# Reshaping a nanobody against MAC-inhibitory protein

The target is MAC-inhibitory protein from Otophysi, a group of bony fishes. The site combines a short helix, several strands and nearby loops, and the binder is a 115-residue nanobody.

Target sequence: MKSLFSLLLILLTIHSVNTLKCYICSSKTTNDECNLNSEECQAPFDACMTTVAKLGAVKGIVKTCSNSKVCTGAASVASMDNNGNGVQISCCTSRLCNTSGAASIKAQRWLMLLPLILLSLLIRQHT

Starting nanobody: QVQLQESGGGLVQPGGSLRLSCAASGSVPFILFSGWYRQPPGKQREWVATIFKNGKTLYADSVKGRFAISRDNAKNTVYLQMNDLKPEDTAVYYCNALSAFGGSWGQGTQVTVSS

Here is the predicted structure of the unmutated complex.
Amino acid sequence: MKSLFSLLLILLTIHSVNTLKCYICSSKTTNDECNLNSEECQAPFDACMTTVAKLGAVKGIVKTCSNSKVCTGAASVASMDNNGNGVQISCCTSRLCNTSGAASIKAQRWLMLLPLILLSLLIRQHT
Amino acid sequence: QVQLQESGGGLVQPGGSLRLSCAASGSVPFILFSGWYRQPPGKQREWVATIFKNGKTLYADSVKGRFAISRDNAKNTVYLQMNDLKPEDTAVYYCNALSAFGGSWGQGTQVTVSS
């Protein structure tokens, strides 16, 4: 009896570790709203997906479990124009990896450089 | 929201053909990609094919060369042409679409390949 209970606990633990978990949201405008809920993905889903769509003032964020080939294909055909309109799709394959609201990866990278740019300008002023 | 309705399933002999249809309604202009999944009897759901908004297509290896996905934008309908059907293609076929507002599934259509 004790060894059967131990085998059952091991099997339950193995099952829980072997499934991918993703944040799940539909039709949200902020990333924080999209990180409130999560689910274990059901077959055949083996990736986490984030979709950010922007058309003028309209913005939508969707997070979901996805098929990795479909997600990668979707990411490769998604594009943003110079005004930041269009679709951006991100894919990842670790538990809860879809935390970022990829509302323009280029724009976010540029904005992350702003503190460094400001620091370099301050250094020039004092030298 | 997007609503999806499948049709065209049925019983067919091995080597036969069927064409499945998936009619979309609602927020259709915001669909990013559509596709087909299937659930064989007693098995987990598996991916079949996907068509993206730009017309690019992807297929599972098990159906490549036998199945073709296409889209008629005037009818808001995605098709799955299934040729050279085999008994292992027997499944409930589900249409799926992702839009900027979330994912949608149809109710499913039964395909049975049997002599």
């Amino acid at each position: 009896m004790k060894s059967l209970f131990s085998l059952l606990l091991i099997l339950l633990t193995i099952h829980s570790v072997n499934t991918l978990k993703c944040y799940i949201c539909s039709s949200k405008t902020t990333n924080d709203e999209c990180n409130l809920n999560s689910e274990e993905c059901q077959a055949p889903f083996d990736a986490c997906m984030t979709t950010v769509a922007k058309l003028g003032a309209v913005k939508g964020i969707v997070k979901t479990c996805s098929n990795s080939k479909v997600c990668t294909g979707a990411a490769s055909v998604a594009s943003m124009d110079n005004n930041g309109n269009g679709v951006q799709i991100s894919c990842c394959t670790s538990r809860l990896c879809n935390t970022s609201g990829a509302a323009s990866i280029k724009a976010q990278r540029w904005l992350m450089l702003l503190p460094l740019i400001l620091l370099s300008l301050l250094i020039r002023q004092h030298t | 929201q997007v609503q999806l309705q499948e049709s065209g399933g049925g019983l067919v002999q091995p080597g036969g053909s069927l064409r499945l249809s998936c009619a979309a309604s609602g927020s259709v202009p915001f669909i990013l990609f559509s596709g087909w999944y299937r659930q064989p009897p007693g098995k987990q759901r598996e991916w079949v094919a996907t068509i993206f908004k730009n017309g690019k297509t992807l297929y599972a290896d098990s159906v490549k060369g036998r199945f073709a996905i296409s889209r008629d934008n005037a009818k808001n309908t995605v098709y799955l042409q299934m040729n050279d059907l085999k008994p292992e293609d027997t499944a409930v076929y589900y249409c799926n679409a992702l839009s900027a507002f979330g994912g949608s599934w149809g109710q499913g259509t039964q395909v049975t390949v049997s002599s």

Residues are numbered sequentially along each chain, without an antibody numbering scheme. Every structure and binding outcome here is computed, and none is measured.

At the start, the nanobody's CDR2 loop lies along the target's helix at V70, G73, A74 and V77. CDR1 reaches both the helix and the strands, CDR3 touches the target's M49 and S27, and framework residues cover its A43, P44 and F45. In each round, a script mutates the best design so far.

## The three loops and the helix

Round 1 makes L32D, K56F, L98R and F101Q. The two leucines rest on the target's V87 and M49, K56 hydrogen-bonds to its S76, and F101 touches its S27. Predicted binding is far worse, and the model cannot place the nanobody reliably. Putting charges against nonpolar side chains is a plausible cause, though no mutation is tested alone.

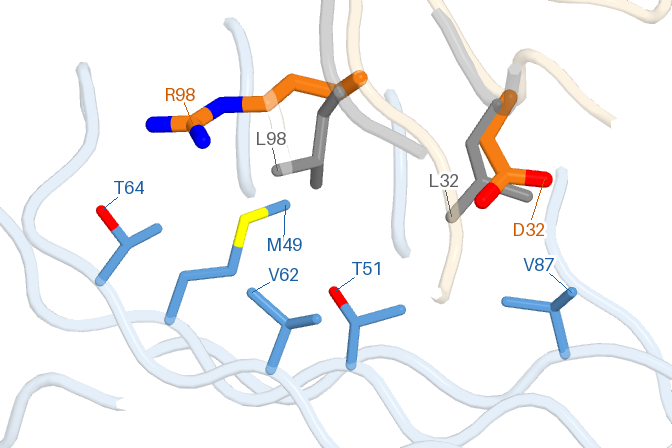
L98R and L32D laid onto the earlier pose near the target's M49 and V87, with old side chains gray, new ones orange and target residues blue. Each close-up shows one of several predicted models, with close polar atoms joined by dashes; the description keeps to bonds found in a majority of the models.

Round 2 pairs F52Y with G103H. F52 lies on the target's G73, A74 and V77, while G103 has no lasting contact. This design is predicted to bind better, and both mutations carry forward. Y52 keeps that packing and hydrogen-bonds to the backbone of the target's V70 and A74. H103 meets the target's F45 and T64 and hydrogen-bonds to its C65 backbone. Either addition could explain the gain.

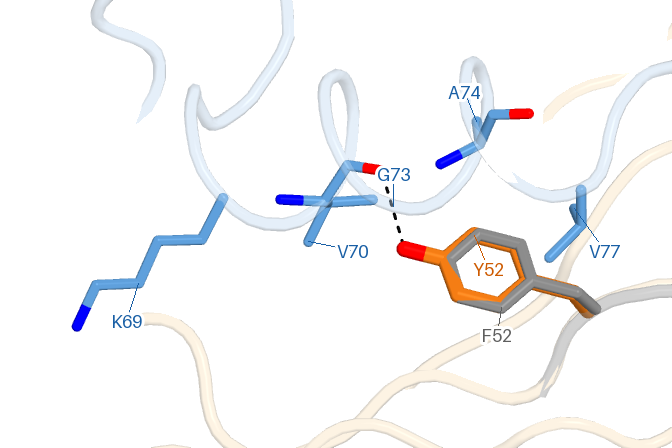
F52Y beside the target's V70, G73, A74 and V77.

In round 3 come F33L and F101G. F33 covers the target's M49, V70 and A74, and F101 now only hydrogen-bonds to its S26 through the backbone. Predicted binding is about the same, so neither mutation is kept. L33 retains just the target's V70, apparently at little cost. G101 preserves the backbone bond, which needs no side chain.

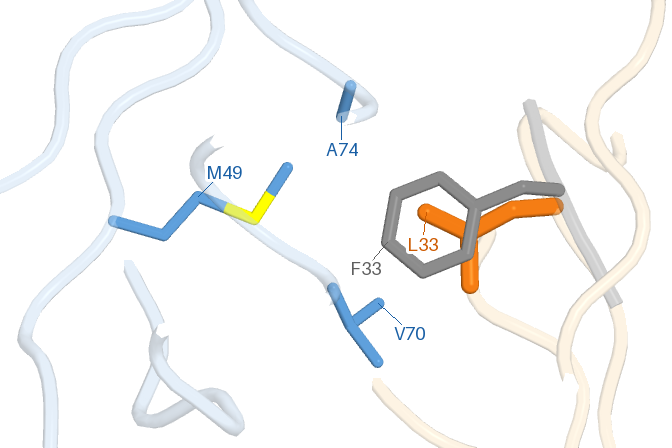
F33L with the target's M49, V70 and A74.

## The strand face and the helix edge

Round 4 introduces L32I, L58D, A100P and G102S. In the current pose, L32 touches the target's T51, L58 its K69 and A100 its S27 backbone, while G102 grazes its S26 and V62. The result is predicted to bind better and becomes the best design so far.

I32 now sits on the target's V87 and I89, P100 on its L55 and V87, and D58 still against its K69. The binder's P29, F30 and F101 also gain strand contacts, although Y52 loses its hydrogen bonds. Broader nonpolar coverage probably helps, perhaps with proline stiffening CDR3.

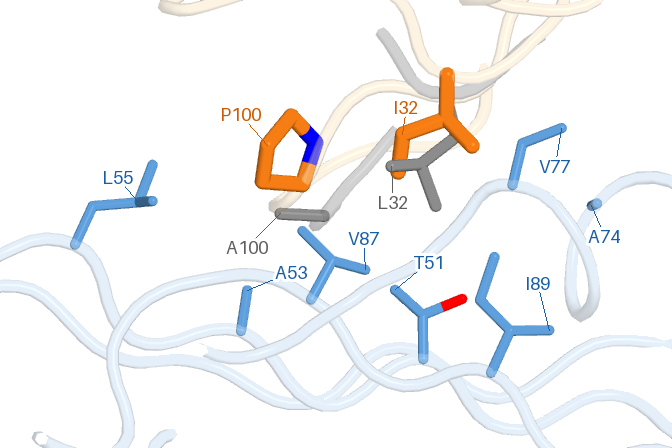
A100P and L32I near the target's L55, V87 and I89, with the old binder laid onto the new pose.

Round 5 tries P29R, F33Y, D58A and S102G. P29 touches the target's L55, F33 its M49, V70 and A74, and D58 its K69; S102 only brushes its V62. The model predicts worse binding. Y33 keeps the same partners, but R29 and A58 hold none, and the binder's F30 and P100 leave the target's V87. Thinner strand coverage may be responsible.

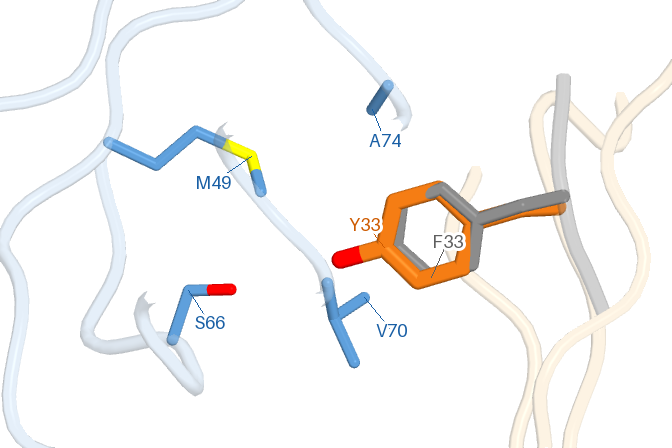
F33Y among the target's M49, S66, V70 and A74.

Y52F, D58E, Y59F and F101Q make up round 6. Y52 lies on the helix, D58 meets the target's K69, and Y59 skims that same lysine. F101 spreads over the target's A53, L55, V58, K59 and G60. This variant is expected to bind worse. F52 stays on the helix, but E58 and F59 make no steady contact, and Q101 trades the strand patch for a backbone bond to the target's S27. A polar amide probably replaces the ring poorly there.

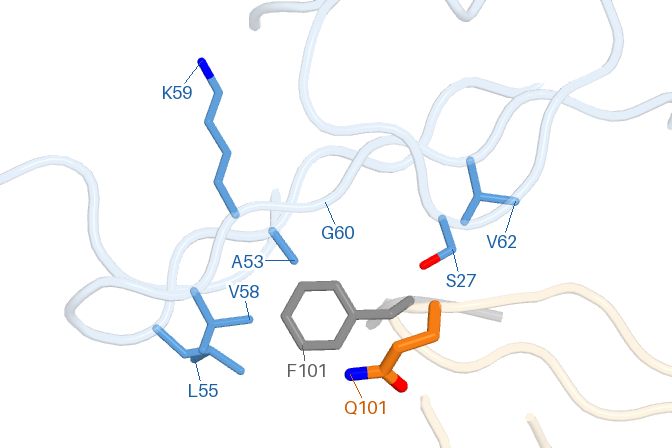
F101Q with the target's S27, A53, L55 and V58.

Round 7 combines I32T, Y52N, N54T and L98Y. I32 contacts the target's V87 and I89, Y52 its helix, N54 its V77 and L98 its M49. Binding is predicted to be far worse, with no dependable pose. Losing nonpolar surface at 32 and 52 while adding bulk at 98 could disturb several anchors together.

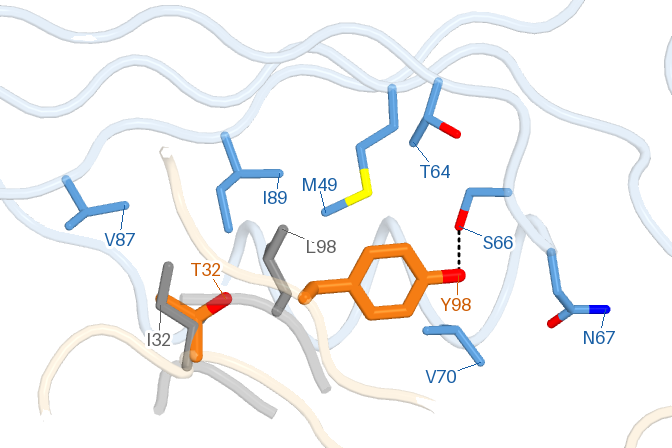
L98Y and I32T near the target's M49, V87 and I89.

Round 8 changes two of those positions again, with I32H and Y52L. The old side chains cover the target's V87 and I89 and its G73, A74 and V77, respectively. The prediction is far worse binding. L52 keeps its partners, while H32 leaves the target's V87 for its V77, A78 and A74 backbone, retaining I89. The binder's W47 and D58 both lose the target's K69, suggesting a less favorable fit along the helix.

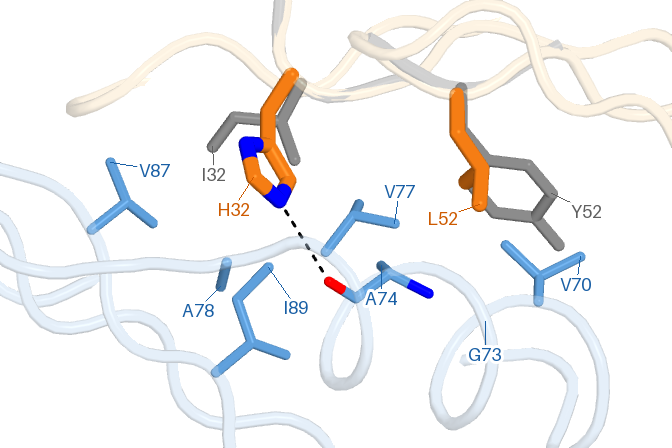
I32H and Y52L beside the target's A74, V77, V87 and I89.

Round 9 brings F30P and Y59R. F30 rests on the target's L55 and V87, and Y59 is at the fringe of its K69. Predicted binding hardly moves, and the pair is set aside. Neither new residue holds a contact and the binder's P29 leaves the target's L55, but D58 forms a salt bridge with the target's K69. Gain and loss may cancel.

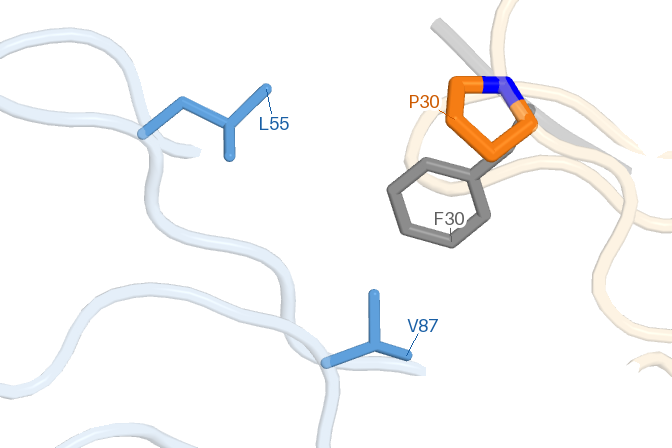
F30P next to the target's L55 and V87.

## CDR3 and its neighbors

Round 10 makes D58Y and F101I, replacing the residues on the target's K69 and its A53–G60 patch. The design is predicted to bind worse. Y58 finds no steady partner, and I101 only hydrogen-bonds through its backbone to the target's S27. Being nonpolar may not suffice at 101, although the change at 58 clouds the comparison.

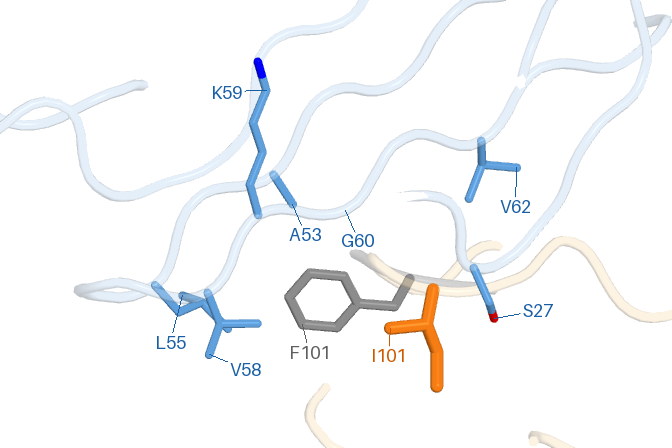
F101I with the target's S27, A53, L55 and V58.

Round 11 tests F33Y, L98G, F101Y and S102Y. F33 and L98 share the target's M49, F101 occupies the strand patch, and S102 is just within reach of the target's V62. Computed binding comes out worse. Y33 keeps its contacts and Y102 stays marginal, but G98 loses the methionine and Y101 leaves the patch. Either the added hydroxyl at 101 or a looser loop could be to blame.

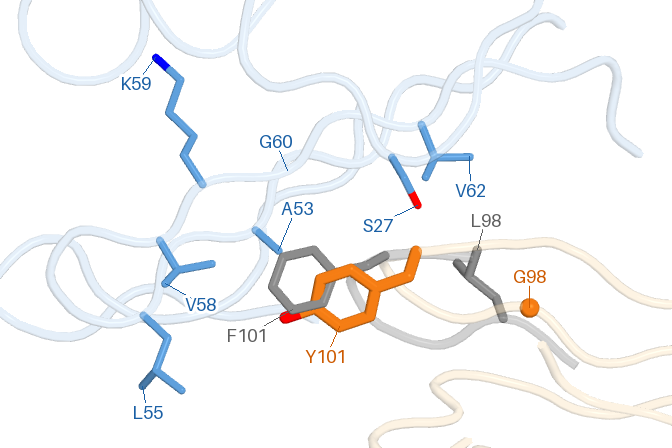
F101Y and L98G with the target's S27, A53, L55 and V58.

In round 12, the mutations are F33I, Y52M, L98P and S102L. The outgoing rings lie on the helix, L98 touches the target's M49, and S102 grazes its V62. The variant is predicted to bind far worse, and its placement is uncertain. Removing both rings may weaken the hold on the helix, and proline could distort the base of CDR3.

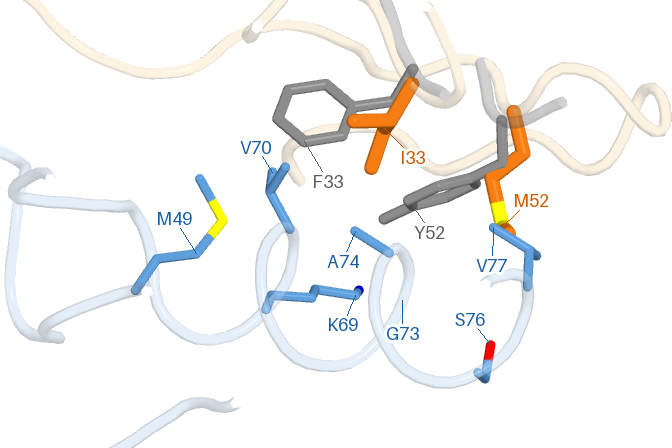
Y52M and F33I laid onto the earlier pose, near the target's M49, V70, A74 and V77.

Round 13 pairs F33L with F101R. F33 spans the target's M49, V70 and A74, and F101 covers the strand patch. Worse binding is predicted. L33 keeps only the target's V70, and R101 only backbone bonds to its S27. Since F33L appeared tolerable in round 3, suspicion falls on 101, whose ring has gained packing partners since then.

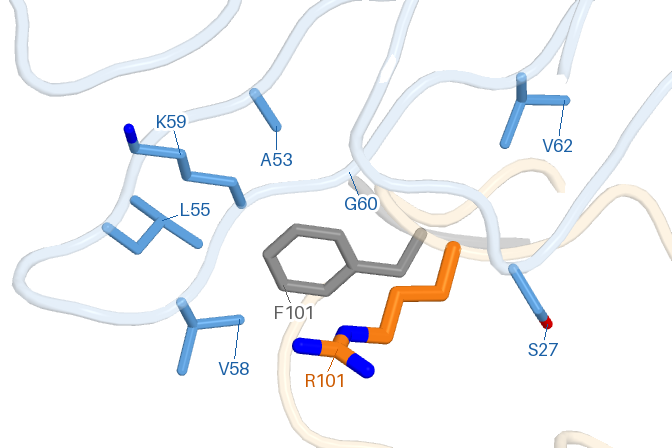
F101R with the target's S27, A53, L55 and V58.

## Between the helix and the strands

Round 14 applies F33Y, K56R, T57L and S99A. F33 touches the target's M49, V70 and A74, while the other three have no steady contact. This combination is predicted to bind better, and all four mutations carry forward. Y33 keeps the helix but loses the methionine, R56 brushes the target's G73 and S76, and L57 and A99 make no lasting contact. The contacts do not explain the gain.

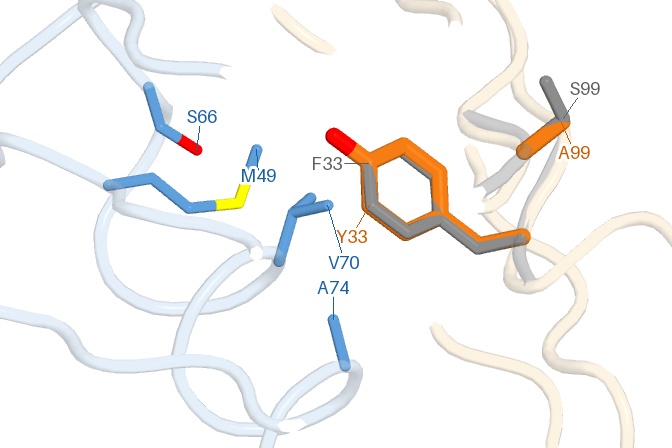
F33Y and S99A with the target's M49, S66, V70 and A74.

Round 15 makes Y33F and P100K. Y33 sits on the target's V70 and A74, and P100 on its L55 and V87. The model expects worse binding. F33 regains the target's M49, but K100 only skims the strands, and the binder's P29, F30 and F101 all lose the target's L55. Proline may have been holding this cluster together.

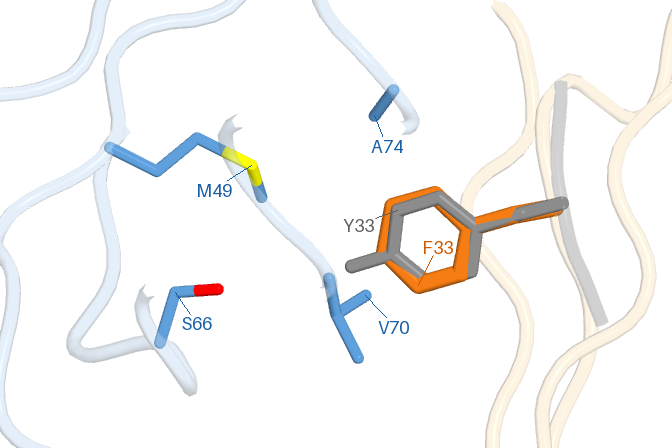
Y33F among the target's M49, S66, V70 and A74.

Round 16 combines I32L, Y33I, N54Y and P100L. I32 and P100 share the target's V87, Y33 contacts its V70 and A74, and N54 its V77. Predicted binding is far worse. L32 loses the target's I89, I33 its V70 and L100 its L55, while Y54 scarcely reaches its V77. The replacements are largely nonpolar, so shape is the likelier problem.

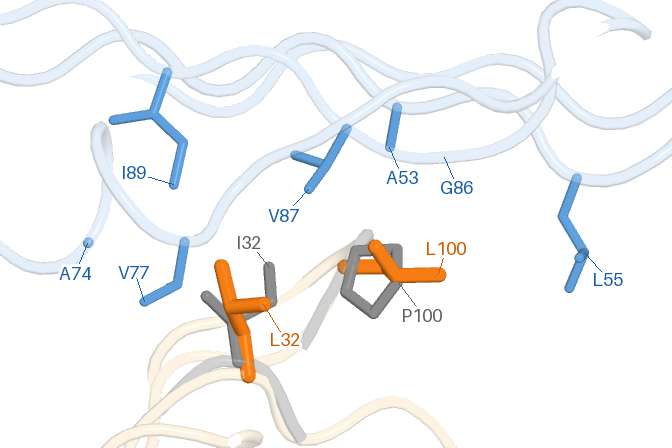
P100L and I32L near the target's A53, L55, V87 and I89.

Round 17 tries Y33H, N54Y, P100R and H103Y. Y33 and N54 lie along the helix, P100 on the target's L55 and V87, and H103 on its T64. This design is predicted to bind worse. R100 and Y103 keep those partners, but H33 loses the target's A74, Y54 only brushes its V77, and the binder's P29 and F30 leave its L55. Several small losses may add up.

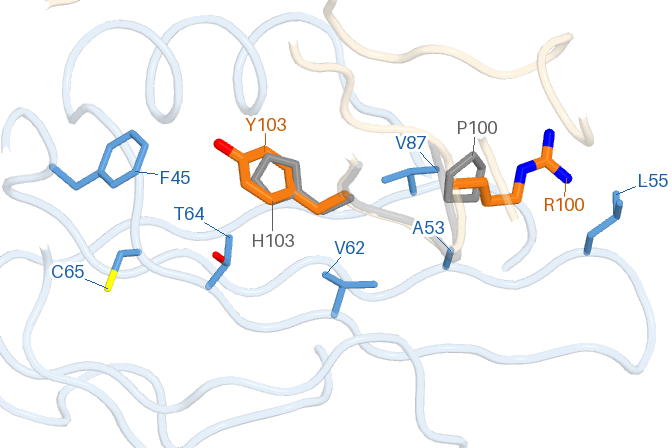
P100R and H103Y near the target's L55, T64 and V87.

## What this target wants from a binder

The best design overall comes from round 14 and includes the mutations from rounds 2 and 4. It is predicted to bind far better than the start, with a confidently modelled interface.

Final nanobody: QVQLQESGGGLVQPGGSLRLSCAASGSVPFIIYSGWYRQPPGKQREWVATIYKNGRLDYADSVKGRFAISRDNAKNTVYLQMNDLKPEDTAVYYCNALAPFSHSWGQGTQVTVSS

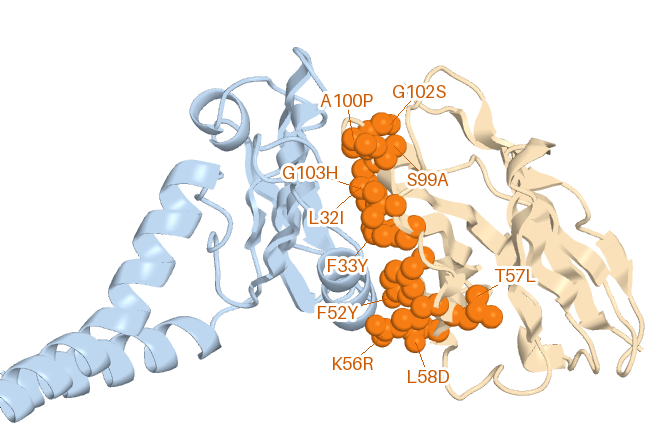
The final complex, with the target pale blue, the binder pale orange and side chains that differ from the start as orange spheres.

The predictions favor shaped, nonpolar coverage of the target's strands: the binder's I32 on V87 and I89, its P100 on L55 and V87, and its F101 across the A53–G60 patch. On the helix, they favor aromatic rings at binder positions 33 and 52, with N54 against the target's V77 and D58 near its K69. The binder's L98 covers the target's M49 and its H103 meets T64, while the unchanged framework residues Y37, R45 and W105 hold the target's P44 and F45.

The predictions argue against polar residues at binder position 32, losing the ring at 52, and replacing L98, P100 or, once it is seated on the strands, F101. Because the mutations always come in groups, these preferences are inferences from patterns across rounds.